User: What is the target?

Expert: It is the arginine repressor from Bacillota. Its site combines a strand region with helices bearing hydrophobic and acidic side chains. No binder here has been made or tested; structures and outcomes alike are computed.

User: Here is the target: MKAKRHDMISKLIASENVETQEELAGKLREQGFSVTQATVSRDIKELRLIKVLTPEGRYRYATVEKAEADLQERFIRMFSNCVLSVTSAGNLIVIKTIAGSANAAAEAVDTLKWPDILGSIAGDNTIFIAVRDAKSVGDIIKKFQKMLK

And the starting 93-residue minibinder: MSEKEVKRDMKTMIKLVKDIKNSIGFESKLLNELIKLLKKAYDKATQKIIRKALKVARKIKKSDLYSYEHKIVIRKIILGLDFILLDMIKAAQ

Structure prediction before any mutation:
């Protein structure tokens, strides 16, 4: 059954470094699934699996969800490298950055998907962030300050 | 970053963009332009070239023509270019 095969694929790529489609097919056969390369190729597309590069320089399969989480962590590091200060005025958070780097920091903010942040605009060294509720601004600033450490 | 590390990163980015180009069923001027700029950056990285590559990559990210999975790869490229640019800015101070 396709659903059981997809569940096994998810378990395999979460627990092991599966580098190639051929390797995935082999591991599925070890688990008792009768699969062709074409079947596994369709499964990869349907499950939205992508190859990601490990720190050791090898590819492995990962879900879009895991790749997104890894990107978020890296964008947080970018934010901390760019940002000089975080202040506010009412519902507006004002972030100052190293000159030329505001767009990089703003991309990090957009990746966070915090529900109280309505949006942001970046110039060269400044980001304006629109916040839904002024009462949330203090807590949001604290979150940004933690990212800077 | 050393010049060697920048060249390695550019080579990786070029491969990733070519993979996207080969997986889509249409010709993309934006992907072609991004590859061209990354190759120029491979030969000699400058802030000007990196900023141009970022502008093109951000257009690809915002376009509806590319899958979410392709856009994850594009966002990785943007991040890498952002770090290279930041390093260049800091080194120039």
């Amino acid at each position: 059954m396709k659903a059981k095969r997809h569940d096994m694929i998810s378990k395999l790529i979460a627990s092991e470094n599966v580098e190639t489609q051929e390797e995935l097919a082999g591991k599925l056969r070890e688990q008792g699934f009768s699969v062709t390369q074409a079947t596994v190729s369709r499964d990869i597309k349907e499950l939205r699996l992508i190859k990601v590069l490990t720190p050791e320089g090898r590819y492995r399969y990962a879900t879009v969800e895991k790749a997104e989480a890894d990107l978020q962590e890296r964008f947080i590091r970018m934010f901390s490298n760019c940002v000089l200060s975080v202040t506010s005025a009412g519902n507006l958070i004002v972030i100052k950055t190293i000159a030329g780097s505001a767009n990089a920091a703003a991309e990090a903010v957009d990746t966070l998907k915090w529900p109280d942040i309505l949006g942001s605009i970046a110039g060269d060294n400044t980001i304006f962030i629109a916040v839904r509720d002024a009462k949330s601004v203090g807590d949001i600033i604290k979150k940004f300050q933690k990212m800077l450490k | 970053m050393s010049e060697k590390e920048v060249k390695r990163d550019m080579k990786t980015m070029i491969k990733l963009v070519k993979d996207i180009k080969n997986s889509i069923g249409f010709e993309s001027k934006l992907l072609n332009e991004l590859i061209k700029l990354l190759k120029k950056a491979y030969d000699k990285a400058t802030q000007k070239i990196i900023r141009k590559a970022l502008k093109v990559a951000r257009k690809i990210k915002k376009s509806d023509l590319y899958s979410y999975e392709h856009k994850i790869v594009i966002r990785k490229i943007i991040l890498g270019l952002d770090f290279i640019l930041l390093d260049m800015i800091k080194a120039a101070q």

Where does D82Q stand against this design?

Expert: Far behind in predicted binding. Binder Asp82, on helix 4, rests against target Met78 and Ala104. The glutamine candidate cannot be placed reliably, so contacts offer no explanation.

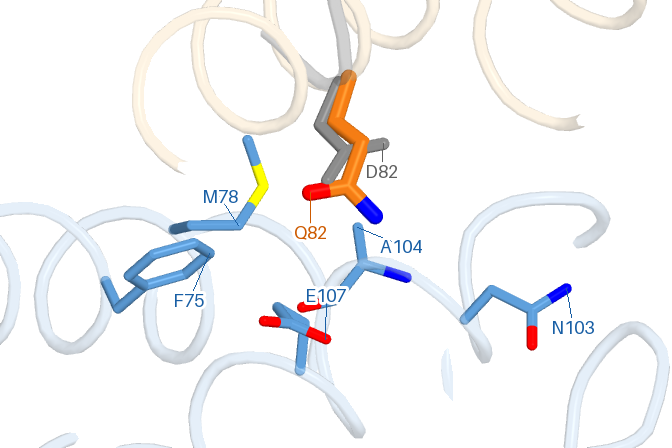
D82Q overlaid on the earlier pose near target Met78 and Ala104, with the old side chain gray, the new orange and target residues blue. In every panel, a dashed line is a polar contact in that particular model; the description keeps to bonds found in a majority of the models.

User: Is I72V worth making?

Expert: Probably not; binding is predicted to fall. On helix 4, binder Ile72 meets target Ile50 and Val64. Valine keeps Ile50 but trades Val64 for Glu68, suggesting that the shorter side chain covers this hydrophobic patch less well.

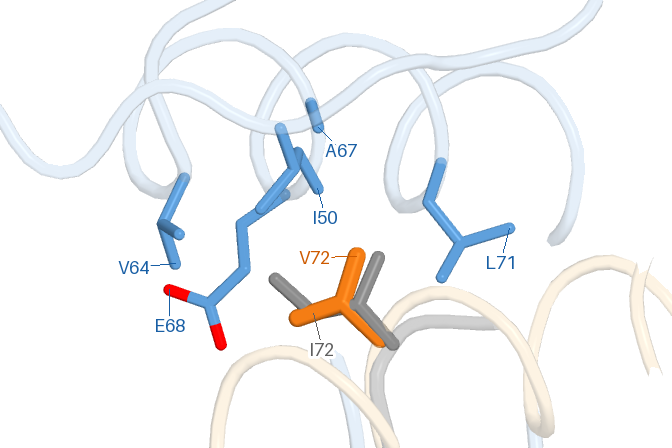
I72V beside target Ile50, Val64 and Glu68.

User: Is K15F better, worse or a tie?

Expert: Worse, by prediction. Binder Lys15, on helix 1, grazes target Tyr59, whereas phenylalanine lies against target Ile50 and Lys51. The whole pose changes, obscuring any local cause.

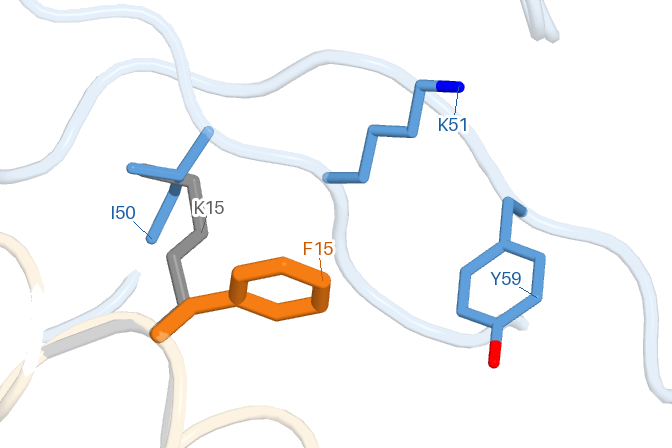
K15F near target Ile50, Lys51 and Tyr59, with the old binder overlaid on the new pose.

User: How does binding shift, if at all, with G80S?

Expert: Predicted binding shifts upward, making this the running best. Neither residue at this helix 4 position holds a steady target contact. Serine may stabilize the helix by being less flexible than glycine.

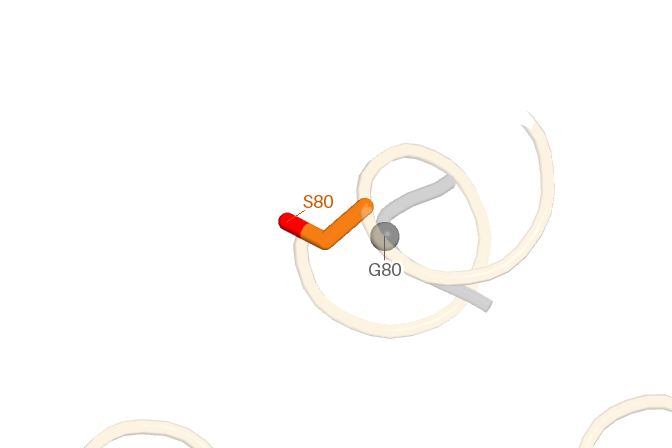
G80S, with no target residue close enough to draw.

User: Where does D82T with I89K stand against the running best?

Expert: Far behind, as modelled. Binder Thr82 keeps target Met78 and Ala104 while removing a negative charge near target Glu107. Further along helix 4, Ile89 sits against target Gly100, which lysine only brushes. Either replacement could be responsible.

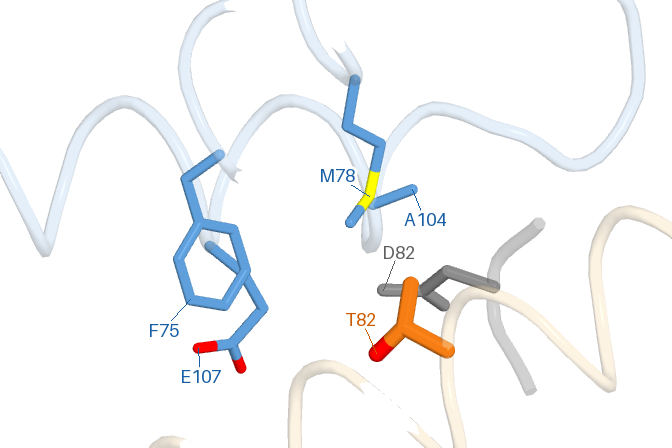
D82T beside target Met78, Ala104 and Glu107.

User: Are R58K and R75Q worth making together?

Expert: Probably not; a large loss is predicted. On helix 3, binder Lys58 retains arginine's salt bridge to target Glu107 but leaves Asn103. On helix 4, Gln75 loses the bridge to target Glu68, keeps Leu71 and adds Phe75. Their effects cannot be separated.

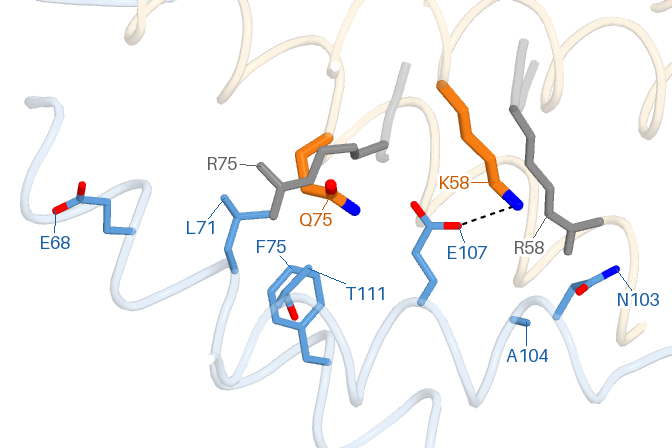
R75Q and R58K with target Glu68, Leu71, Phe75, Asn103 and Glu107.

User: Tag K15A with L30D: better, worse or tie.

Expert: Predicted to be far worse. Binder Lys15 hydrogen-bonds to target Tyr59 in the running best; alanine instead meets target Ile50 in an altered pose. Position 30, on binder helix 2, has no lasting target contact either way, though exchanging leucine for a charge might disturb the fold.

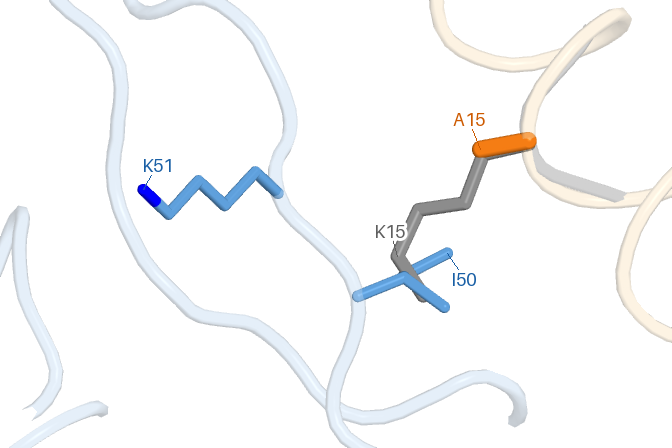
K15A near target Ile50 and Lys51, with the old binder overlaid on the new pose.

User: How does binding shift with R51K and F83K?

Expert: Sharply downward in the prediction, with no dependable pose. Beforehand, binder Arg51 on helix 3 skims target Gly100, and Phe83 on helix 4 covers target Met78. Lysine may suit that greasy neighbour poorly, but neither replacement is isolated.

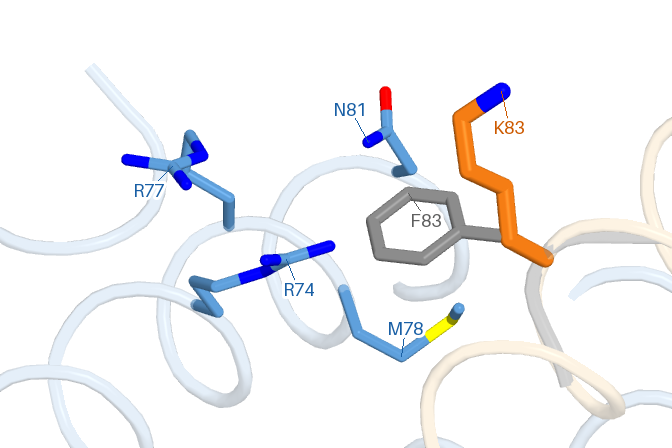
F83K overlaid on the earlier pose near target Arg74, Arg77 and Met78.

User: Where does the candidate with Y68D and I89V stand?

Expert: Far behind in predicted binding. Binder Tyr68, on helix 4, leans on target Val64 and hydrogen-bonds to target Glu68; aspartate merely grazes target Arg48. Binder Val89 gives up isoleucine's packing against target Gly100. Both ends of the helix lose contacts, so both may contribute.

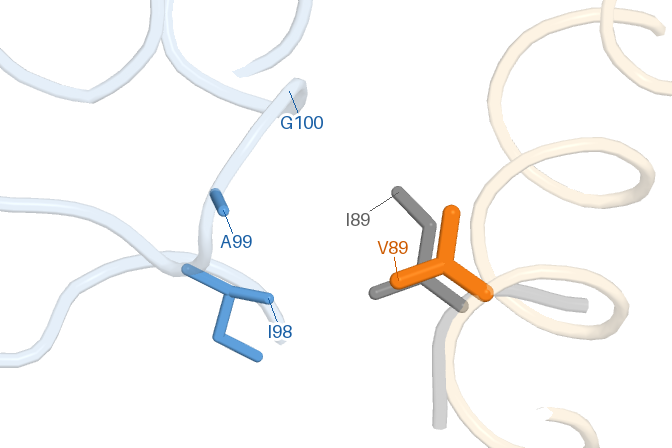
I89V beside target Ile98, Ala99 and Gly100.

User: What about K62N with D82Y? Worth it?

Expert: Probably, yes. A gain is predicted, and both enter the running best. Binder position 62, on helix 3, has no steady target contact before or after. Binder Tyr82 keeps target Met78 and Ala104 and adds Asn103 and Glu107. Elsewhere, binder Arg51 and Lys90 gain hydrogen bonds to the backbone of target Gly100 and Asn81, respectively.

The ring may fill this surface better. Charge removal alone seems insufficient, since glutamine and threonine remove it too, and K62N may share the credit.

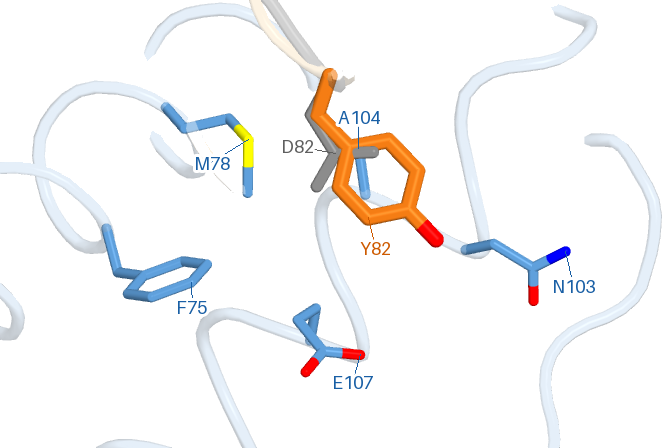
D82Y among target Met78, Asn103, Ala104 and Glu107.

User: Better, worse or tie for D19E with R51M?

Expert: Worse, as computed. On helix 1, binder Glu19 preserves aspartate's hydrogen bond to target Tyr59. Methionine's side chain cannot donate arginine's bond to target Gly100, and binder Lys90 loses its bond too. Those losses plausibly matter, though D19E is not cleared.

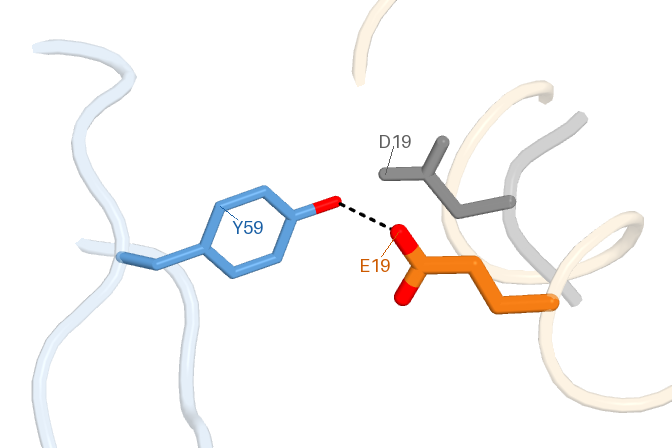
D19E beside target Tyr59.

User: How does binding shift when D19E comes with R58Y?

Expert: It is predicted to drop steeply. Binder Glu19 now only brushes target Tyr59, while Tyr58, like the arginine it replaces, scarcely reaches target Glu107. Binder Arg51 loses target Gly100, and binder Leu16 and Ile78 lose target Leu53 and Glu107, suggesting a wider loosening.

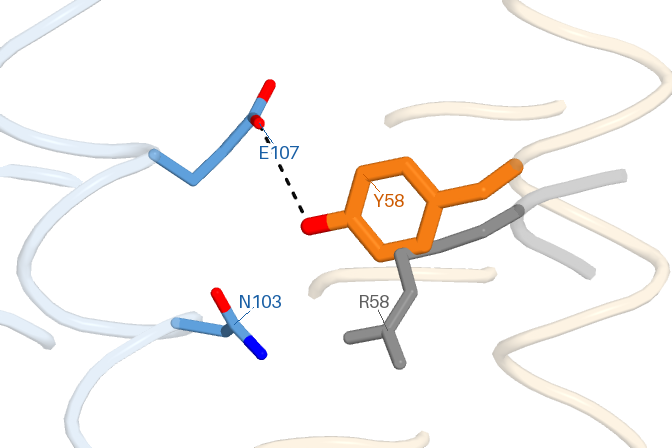
R58Y near target Asn103 and Glu107.

User: Where does R75M stand?

Expert: About level in predicted binding, so it is not carried forward. Methionine forfeits the salt bridge to target Glu68, keeps Leu71 and adds target Phe75. Hydrophobic packing may compensate for the lost charge pair.

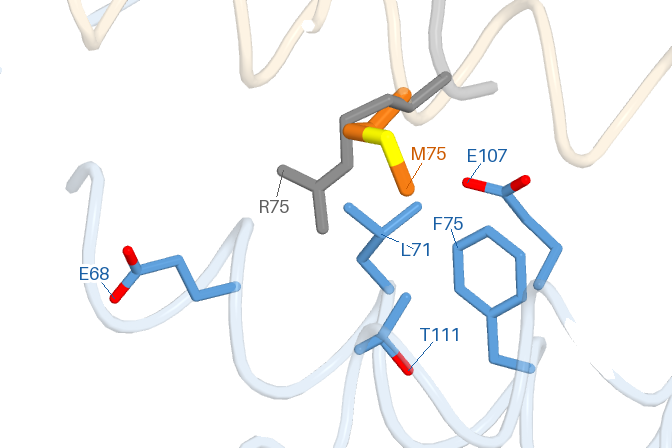
R75M beside target Glu68, Leu71 and Phe75.

User: Is Y68H with I78D worthwhile?

Expert: Probably not; predicted binding falls heavily, and no reliable pose emerges. In the running best, binder Tyr68 engages target Val64 and Glu68, while Ile78 on helix 4 lies against target Glu107. Aspartate could repel that glutamate, but histidine may also cost something.

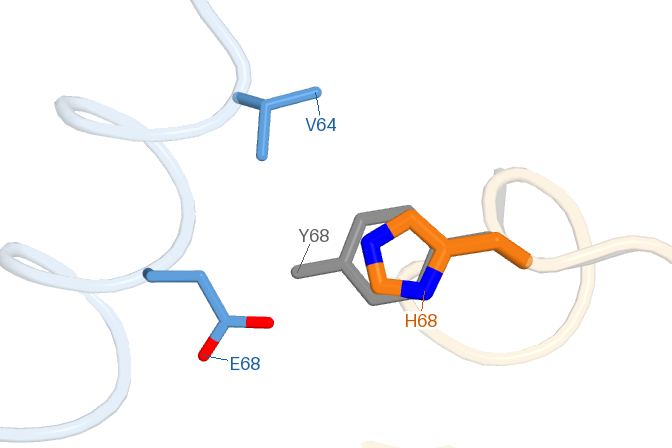
Y68H overlaid on the earlier pose near target Val64 and Glu68.

User: Tag R58E with Q93L: better, worse or tie.

Expert: A predicted tie, and neither is kept. Binder Glu58 puts a like charge near target Glu107, which arginine only skims. The binder's terminal position 93 holds no steady contact either way. New hydrogen bonds from binder Arg8 and Thr12 to the target backbone may offset the repulsion.

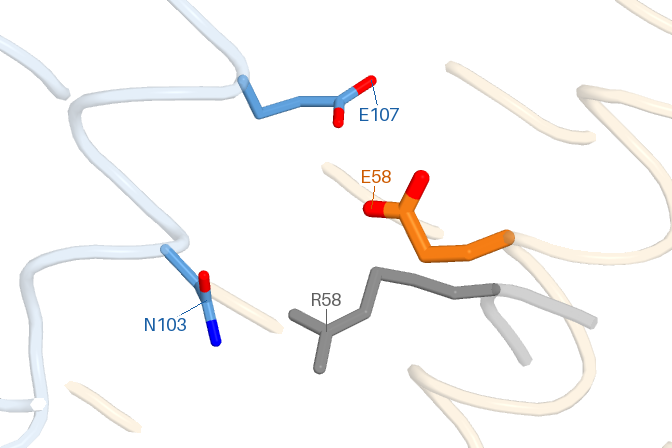
R58E near target Asn103 and Glu107.

User: How does binding shift with K76S and F83L?

Expert: Upward, by prediction, and both join the running best. On helix 4, binder Lys76 rests on target Leu71, which serine only grazes. Binder Leu83 keeps target Met78 but drops phenylalanine's contact with Arg77. Binder Arg8 and Thr12 gain backbone hydrogen bonds to target Glu56 and Gly57, while binder Asp19 and Lys90 lose their bonds.

Smaller side chains may let the binder settle better. However, those new bonds also appear in tied and losing candidates, so they cannot alone explain the gain.

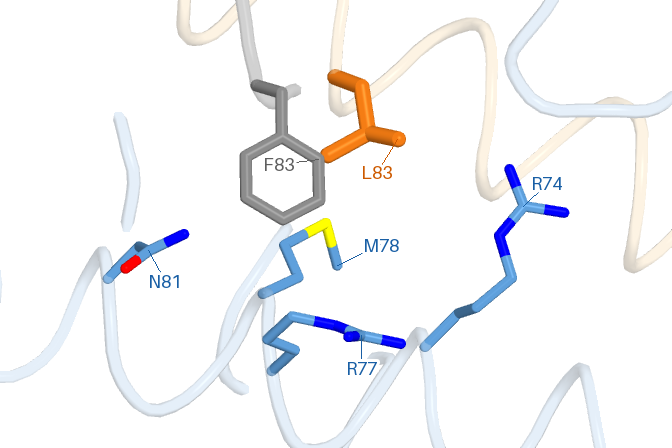
F83L beside target Arg77 and Met78.

User: Which design is best overall?

Expert: The one carrying K62N, K76S, G80S, D82Y and F83L, predicted to bind far better than the start: MSEKEVKRDMKTMIKLVKDIKNSIGFESKLLNELIKLLKKAYDKATQKIIRKALKVARKIKNSDLYSYEHKIVIRSIILSLYLILLDMIKAAQ

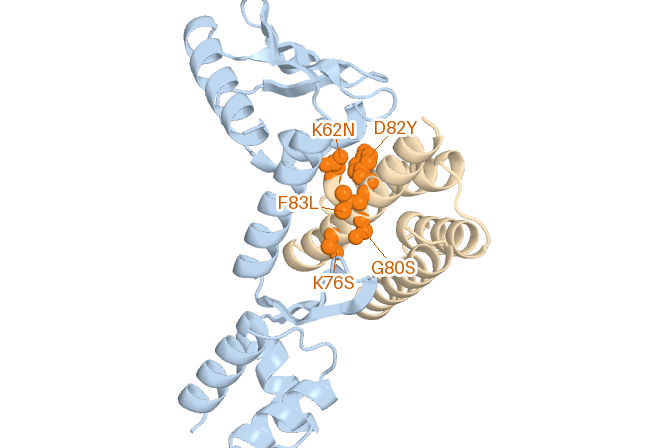
The final complex, with the target pale blue, the binder pale orange and side chains differing from the start as orange spheres.

User: What does this target want from a binder?

Expert: The predictions favor a largely hydrophobic face on binder helix 4. Its Tyr68 and Ile72 cover the patch around target Val64, its Leu79, Tyr82, Leu83 and Leu86 surround target Met78, and its Ile89 meets target Gly100. Serine is favored over glycine at binder position 80 and, alongside Leu83, over lysine at 76. Position 75 accepts arginine or methionine.

Around that face, binder Thr12 and Leu16 cover target Leu53 and Tyr59. Binder Glu69 and Lys61 pair with target Arg48 and Glu107, and binder Arg51 donates a hydrogen bond to the target backbone.

The predictions disfavor binder Val72, Phe15 and Gln82. With less certainty, because the replacements come in pairs, they also argue against methionine at 51, aspartate at 30, 68 or 78, and lysine at 83 or 89.